The target is an AbrB/MazE/SpoVT family DNA-binding domain-containing protein from the Bacteroidota/Chlorobiota group.

Target sequence: MATRKRKGMWIKNSSTKPVAIEMATRKVSLSPGQKLLISAEEVRDTTLRANLQVRAISIVRPSSDEEEEALQRYLAGDGPEVAAPEEDVPDPEEL

Starting minibinder sequence: GLSEREREERLREAEEFYRLLVEIFGAREQARFVRSAREGGPEDADFAARNLYYLALYFAADDDEESWSPERRRKLERLRAAIRRYERRKAQ

In silico complex, binder last:
Amino acid sequence: MATRKRKGMWIKNSSTKPVAIEMATRKVSLSPGQKLLISAEEVRDTTLRANLQVRAISIVRPSSDEEEEALQRYLAGDGPEVAAPEEDVPDPEEL
Amino acid sequence: GLSEREREERLREAEEFYRLLVEIFGAREQARFVRSAREGGPEDADFAARNLYYLALYFAADDDEESWSPERRRKLERLRAAIRRYERRKAQ
Repeated sequence: MATRKRKGMWIKNSSTKPVAIEMATRKVSLSPGQKLLISAEEVRDTTLRANLQVRAISIVRPSSDEEEEALQRYLAGDGPEVAAPEEDVPDPEEL
Repeated sequence: GLSEREREERLREAEEFYRLLVEIFGAREQARFVRSAREGGPEDADFAARNLYYLALYFAADDDEESWSPERRRKLERLRAAIRRYERRKAQ
């Protein structure tokens, strides 16, 4: 059995310019380097996926179930925006 | 960092994920993304492979797999094999 529930994603603006994404659920804007949590439903959005381009928007990692629940509360107006993870990857020059 | 050999490897990974995602799920919107990776350097190919890998994980997680035809299930197994190959490379 390999069936698993689809998850949201942390995305990051890896470019040097602001990026605006108009999904069916909401419009978002990411400053350079900014991370944003998108829901499992939003990963299906073709406009979002069209913004996944070389040196633009990248996926950092899938969300946890807790993060998805917190995002749903935020989108419903019942909670704070989900805080981005502070660390991504160790500095590669140490490898 | 990445060599031209590594660029070619990353691009092959990205192209395999893309073809499978289109074949199984119709995710054709990613064609421009792969084209941009082909035209870019090693970091662009790595970006493409990583992003398509996460999309492959997303789409391979499917609650309705039991209703799929045997042919579609075989294609899904190919996608899962591509996922495992990518993960092995990343672990090296």

All structures and binding effects described here are computed predictions, not measurements.

Y58W, in binder helix 3, is expected to leave affinity about the same, so the starting design remains the baseline. Both rings lie against target R6, M9, V43 and R44 and hydrogen-bond to the backbone of A40, although tryptophan no longer packs against A40. The site seems to accept either large aromatic with a hydrogen-bond donor.

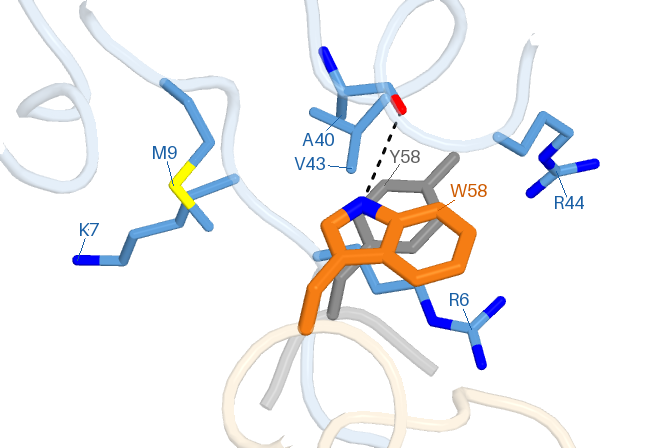
Y58W beside target R6, M9, A40, V43 and R44, with the old side chain gray, the new one orange and target residues blue. The close-ups each come from a single predicted structure, whose polar contacts are dashed; a bond that most other predictions lack is treated as absent in the text.

R50Q, also in helix 3, is expected to enhance affinity and joins the baseline. Arginine hydrogen-bonds to the backbone of target I59, whereas glutamine makes no lasting contact. Elsewhere, binder R32 gains a hydrogen bond to the backbone of target A50, and binder N51 meets target I59. The benefit may be indirect, or come from removing a positive charge near an arginine-rich surface.

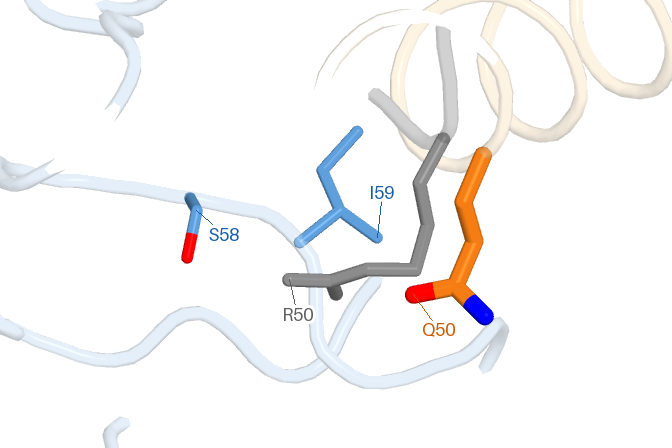
R50Q with target S58 and I59.

Pairing F25W in helix 1 with F59Q in helix 3 makes little difference to predicted affinity, and neither is kept. Position 25 goes from grazing target R6 to resting against R44 and R49, while position 59 loses its backbone hydrogen bond to target R6 and its contact with R49. Binder N51 also leaves target I59, and binder D62 loses its salt bridge to target R6. Gains and losses may cancel.

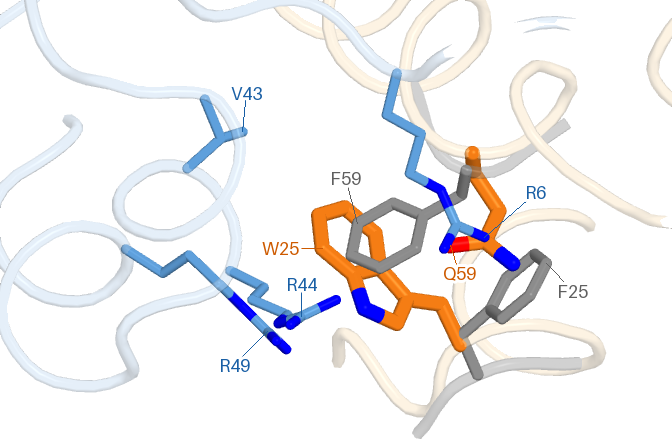
F25W and F59Q with target R6, V43, R44 and R49.

A variant with R32M in helix 2 and L55S in helix 3 is expected to reduce affinity sharply. In the baseline, R32 engages target A50 and Q53, and L55 sits against target L52 and I59. The variant cannot be placed reliably on the target. Methionine lacks arginine's hydrogen-bond donors, and small, polar serine is a poor match for a hydrophobic patch, so either could be responsible.

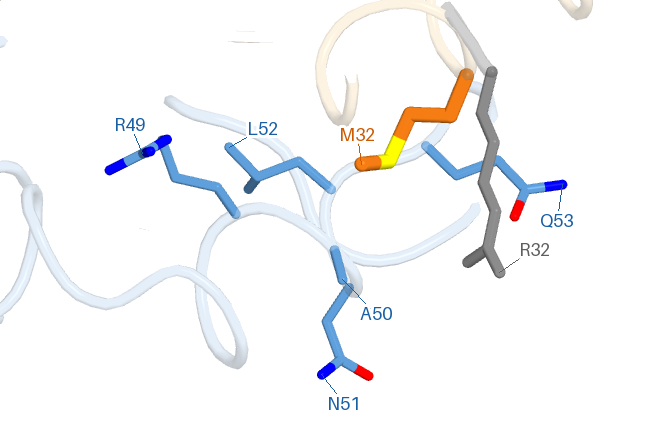
R32M, laid onto the earlier design's pose, near target A50, L52 and Q53.

Together, the loop substitutions A27E and D62P are expected to enhance affinity, and both are carried forward. E27 forms a salt bridge with target R49 where alanine had no stable contact, while proline gives up the aspartate's salt bridge to target R6. The binder also shifts: among other changes, its E29 and Y54 gain hydrogen bonds to target Q53 and V60, respectively, and its R32 loses the one to target A50. The new charge pair plausibly helps, but neither substitution is tested alone.

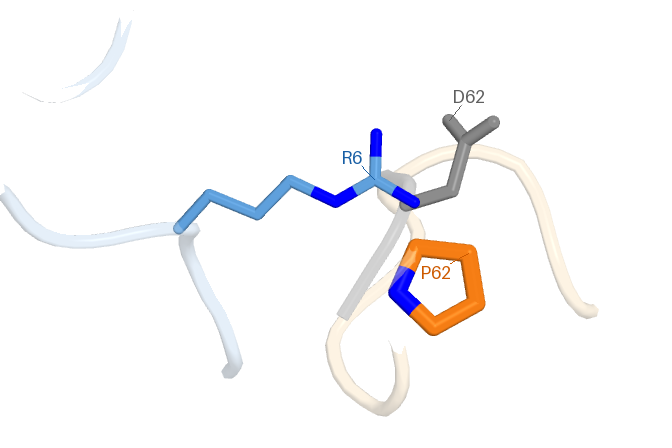
D62P with target R6.

With F25N in helix 1, predicted affinity falls steeply. Phenylalanine only brushes target R6, and asparagine has no stable contact. The backbone hydrogen bond to target R6 passes from binder F59 to A61. These small changes hardly explain the loss; the ring may support the binder's own fold.

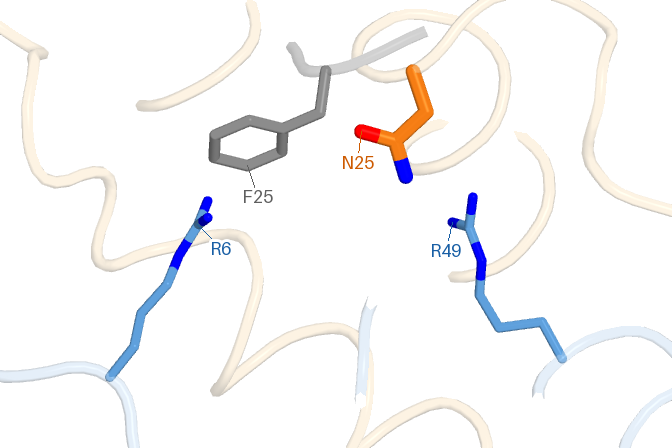
F25N with target R6 and R49.

Combining Y54R and F59Y in helix 3 is expected to reduce affinity greatly, and no reliable bound structure emerges. In the baseline, Y54 lies along target I59 through P62 and hydrogen-bonds to the V60 backbone, while the backbone of F59 bonds to target R6. Replacing a ring with a positive charge beside target R61 is a plausible cause, though the pair does not isolate it.

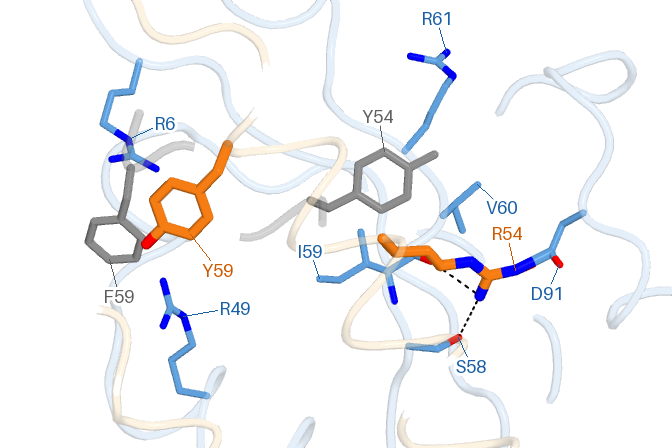
Y54R and F59Y with target R6, R49, I59, V60 and R61.

D44S, in helix 3, is expected to reduce affinity. A salt bridge with target R55 becomes a hydrogen bond, suggesting that a neutral hydroxyl cannot fully replace the negative charge.

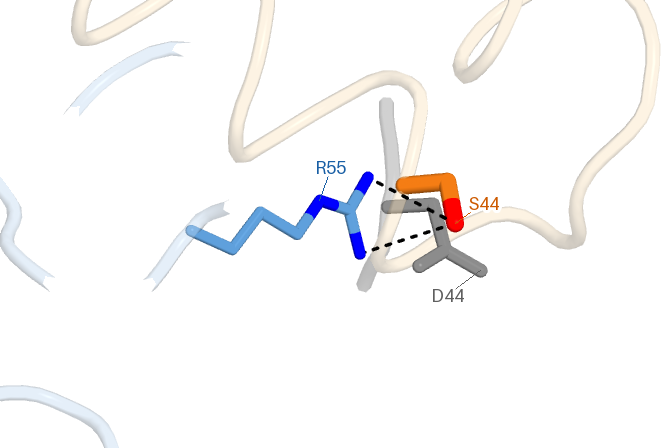
D44S with target R55.

F59Y, now paired with A91S in helix 4, lowers predicted affinity. Tyrosine keeps the backbone bond to target R6, adds packing there and hydrogen-bonds to target R44 and R49. Position 91 has no lasting contact in either form. The added contacts do not explain the result, a reminder that more bonds need not make a better design.

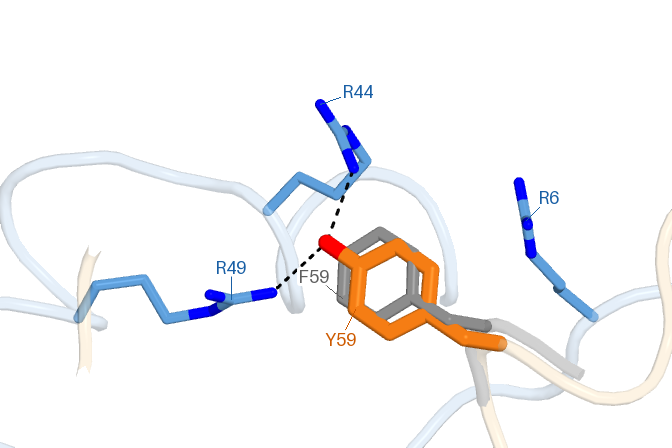
F59Y with target R6, R44 and R49.

For F25M, a large reduction in affinity is expected. As with asparagine, the faint contact with target R6 disappears, and binder A61 takes over the backbone bond from F59. Hydrophobicity alone seems insufficient at position 25.

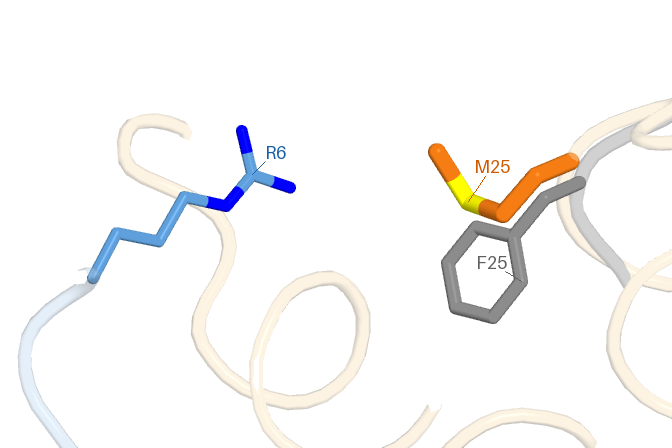
F25M with target R6.

E29G, in the loop before helix 2, is expected to reduce affinity. Its backbone hydrogen bond to target Q53 survives, so the contacts offer no explanation. Glycine may loosen the loop, or the negative charge may be missed.

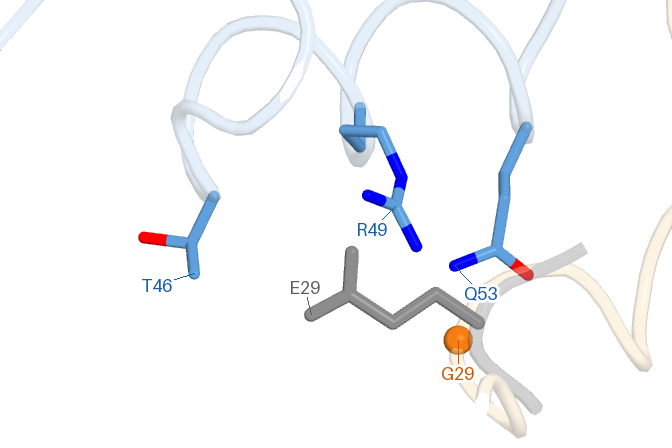
E29G with target T46, R49 and Q53.

At the same position, E29F lowers predicted affinity too. The ring leans on target R49, but the backbone bond to Q53 is lost. Both replacements remove an acid near a target arginine, consistent with a role for charge even without a salt bridge.

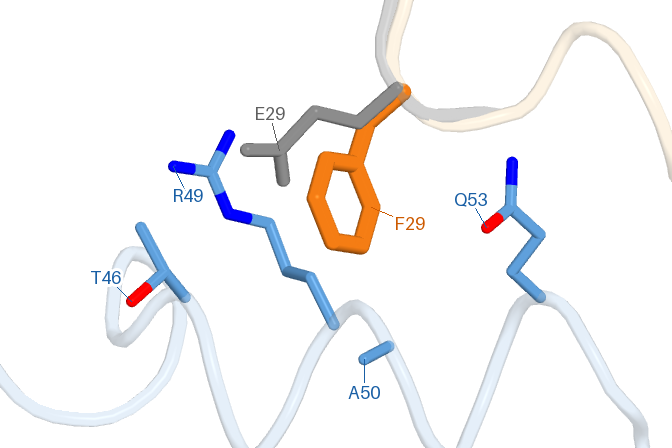
E29F with target T46, R49, A50 and Q53.

Y58A, in helix 3, is expected to reduce affinity severely. The baseline tyrosine spans target R6, M9, A40, V43 and R44; with alanine, the binder has no dependable placement. Since tryptophan is tolerated, a large ring filling this site appears important.

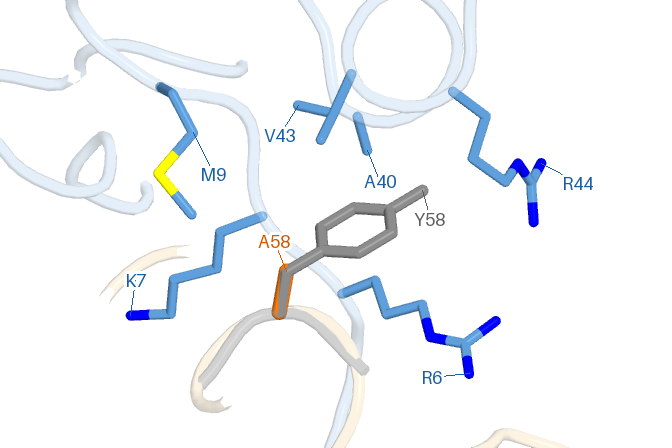
Y58A, laid onto the earlier design's pose, with target R6, M9, A40, V43 and R44.

R72Q, in helix 4, brings a large drop in predicted affinity. Neither side chain holds a contact with the target, although binder N51 loses its packing with target S58 and binder A61 gains a backbone bond to target R6. The cause is unclear and may lie within the binder's fold.

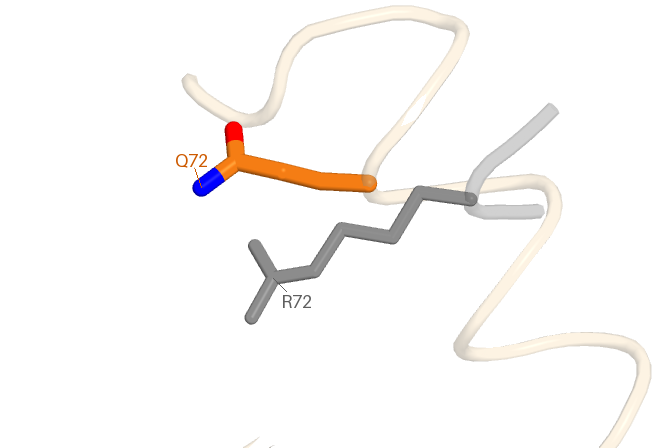
R72Q, with no target residue close enough to be drawn.

F33L, in helix 2, is expected to enhance affinity, and this variant becomes the baseline. Phenylalanine lies against target L52 and Q53, whereas leucine meets target R55, and binder Q30 now reaches target L52. The smaller side chain may let the neighboring loop settle more closely.

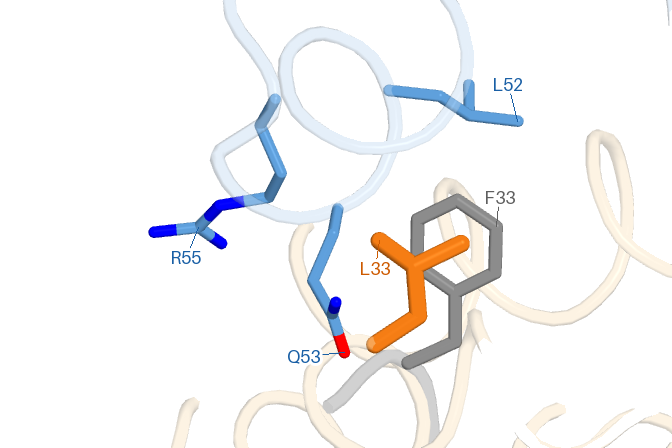
F33L with target L52, Q53 and R55.

Making Q30F and A31G together, at the entrance to helix 2, is expected to reduce affinity. Glutamine hydrogen-bonds to the backbones of target R49 and Q53 and nestles against both and L52; phenylalanine retains only packing with R49. Binder positions 31 and 32 also lose their backbone bonds to target Q53, and binder L33 parts from target R55. Either the missing amide or glycine's flexibility could unsettle this network.

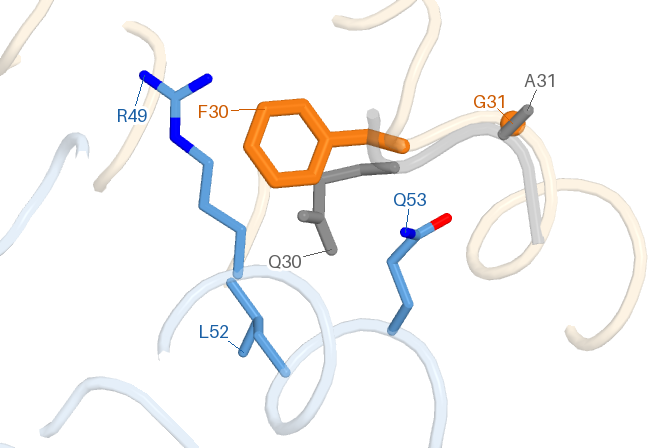
Q30F and A31G with target R49, L52 and Q53.

F25L, in helix 1, is expected to reduce affinity strongly. The light touch on target R6 goes, as does binder F59's backbone bond to it, and binder Q30 and L55 lose packing with target L52 and R49, respectively. Asparagine, methionine and leucine all fare badly here, while the variant containing tryptophan holds level despite also losing that backbone bond. An aromatic ring may therefore be what matters.

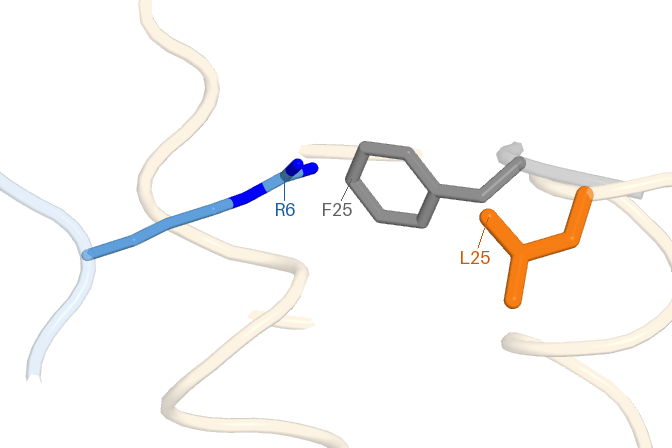
F25L with target R6.

Predicted affinity drops sharply with N51Q in helix 3. Both amides touch target S58 and hydrogen-bond to the I59 backbone, but glutamine packs against I59 in place of L52. Binder Q30 also loses target L52. The extra methylene may disturb a closely spaced fit.

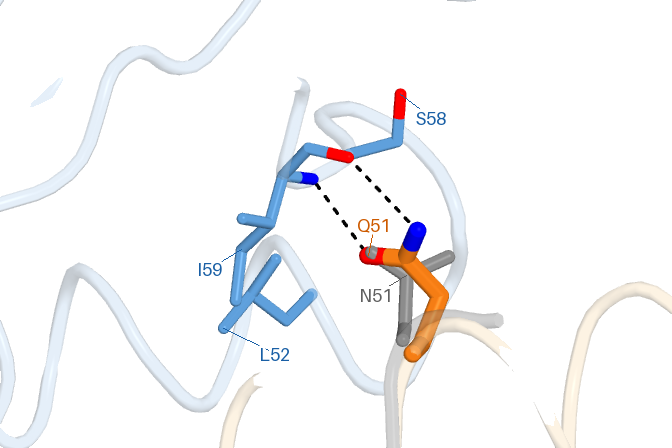
N51Q with target L52, S58 and I59.

Q50Y, in the same helix, is expected to reduce affinity. Glutamine only skims target I59, while tyrosine rests on it and hydrogen-bonds to the backbones of I59 and V60. Binder N51 gains a bond to target S58, but binder Y54 loses its bond and packing with target V60, and binder A31 its bond to target Q53. Arginine and tyrosine both engage this strand and both trail glutamine, suggesting that contact from position 50 comes at a cost elsewhere.

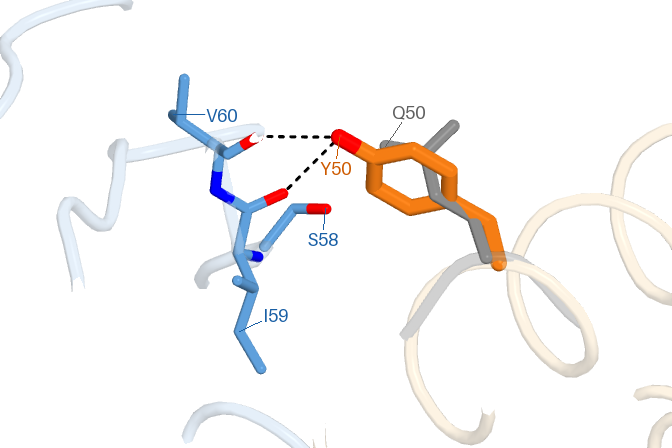
Q50Y with target S58, I59 and V60.

The best design overall carries A27E, F33L, R50Q and D62P. Its interface is predicted with confidence, and the substitutions together are expected to enhance affinity greatly over the start.

Final sequence: GLSEREREERLREAEEFYRLLVEIFGEREQARLVRSAREGGPEDADFAAQNLYYLALYFAAPDDEESWSPERRRKLERLRAAIRRYERRKAQ

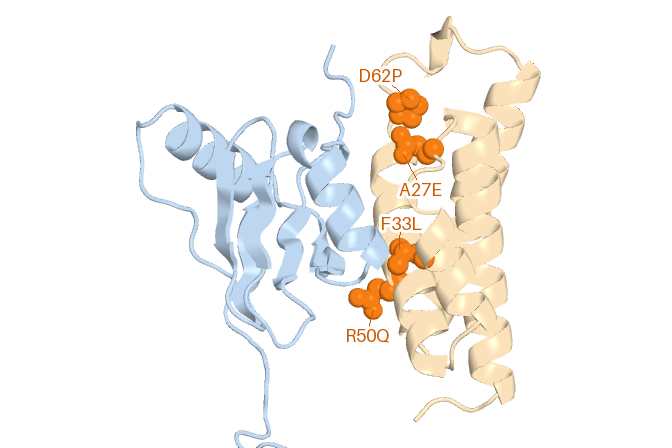
The final complex, with the target pale blue, the binder pale orange and side chains that differ from the start as orange spheres.

For this target, the predictions favor an interface carried by binder helix 3. Position 58 needs a large aromatic facing target R6, M9, V43 and R44, position 51 a short amide reaching the backbone of target I59, and position 44 an acid opposite target R55. The Y54 ring along target I59 through P62 and hydrophobic L55 against target L52 and I59 also look worth keeping, though each is changed only in a pair.

Around target R49 through R55, the predictions favor glutamates at binder positions 27 and 29, the hydrogen-bonding stretch from Q30 to R32, and leucine at 33. Elsewhere in the binder they prefer an aromatic at 25, glutamine at 50 and arginine at 72, despite little direct contact. They argue against removing the ring at 25 or 58, lengthening the amide at 51, neutralizing the acids at 29 or 44, and adding contacts that displace existing ones.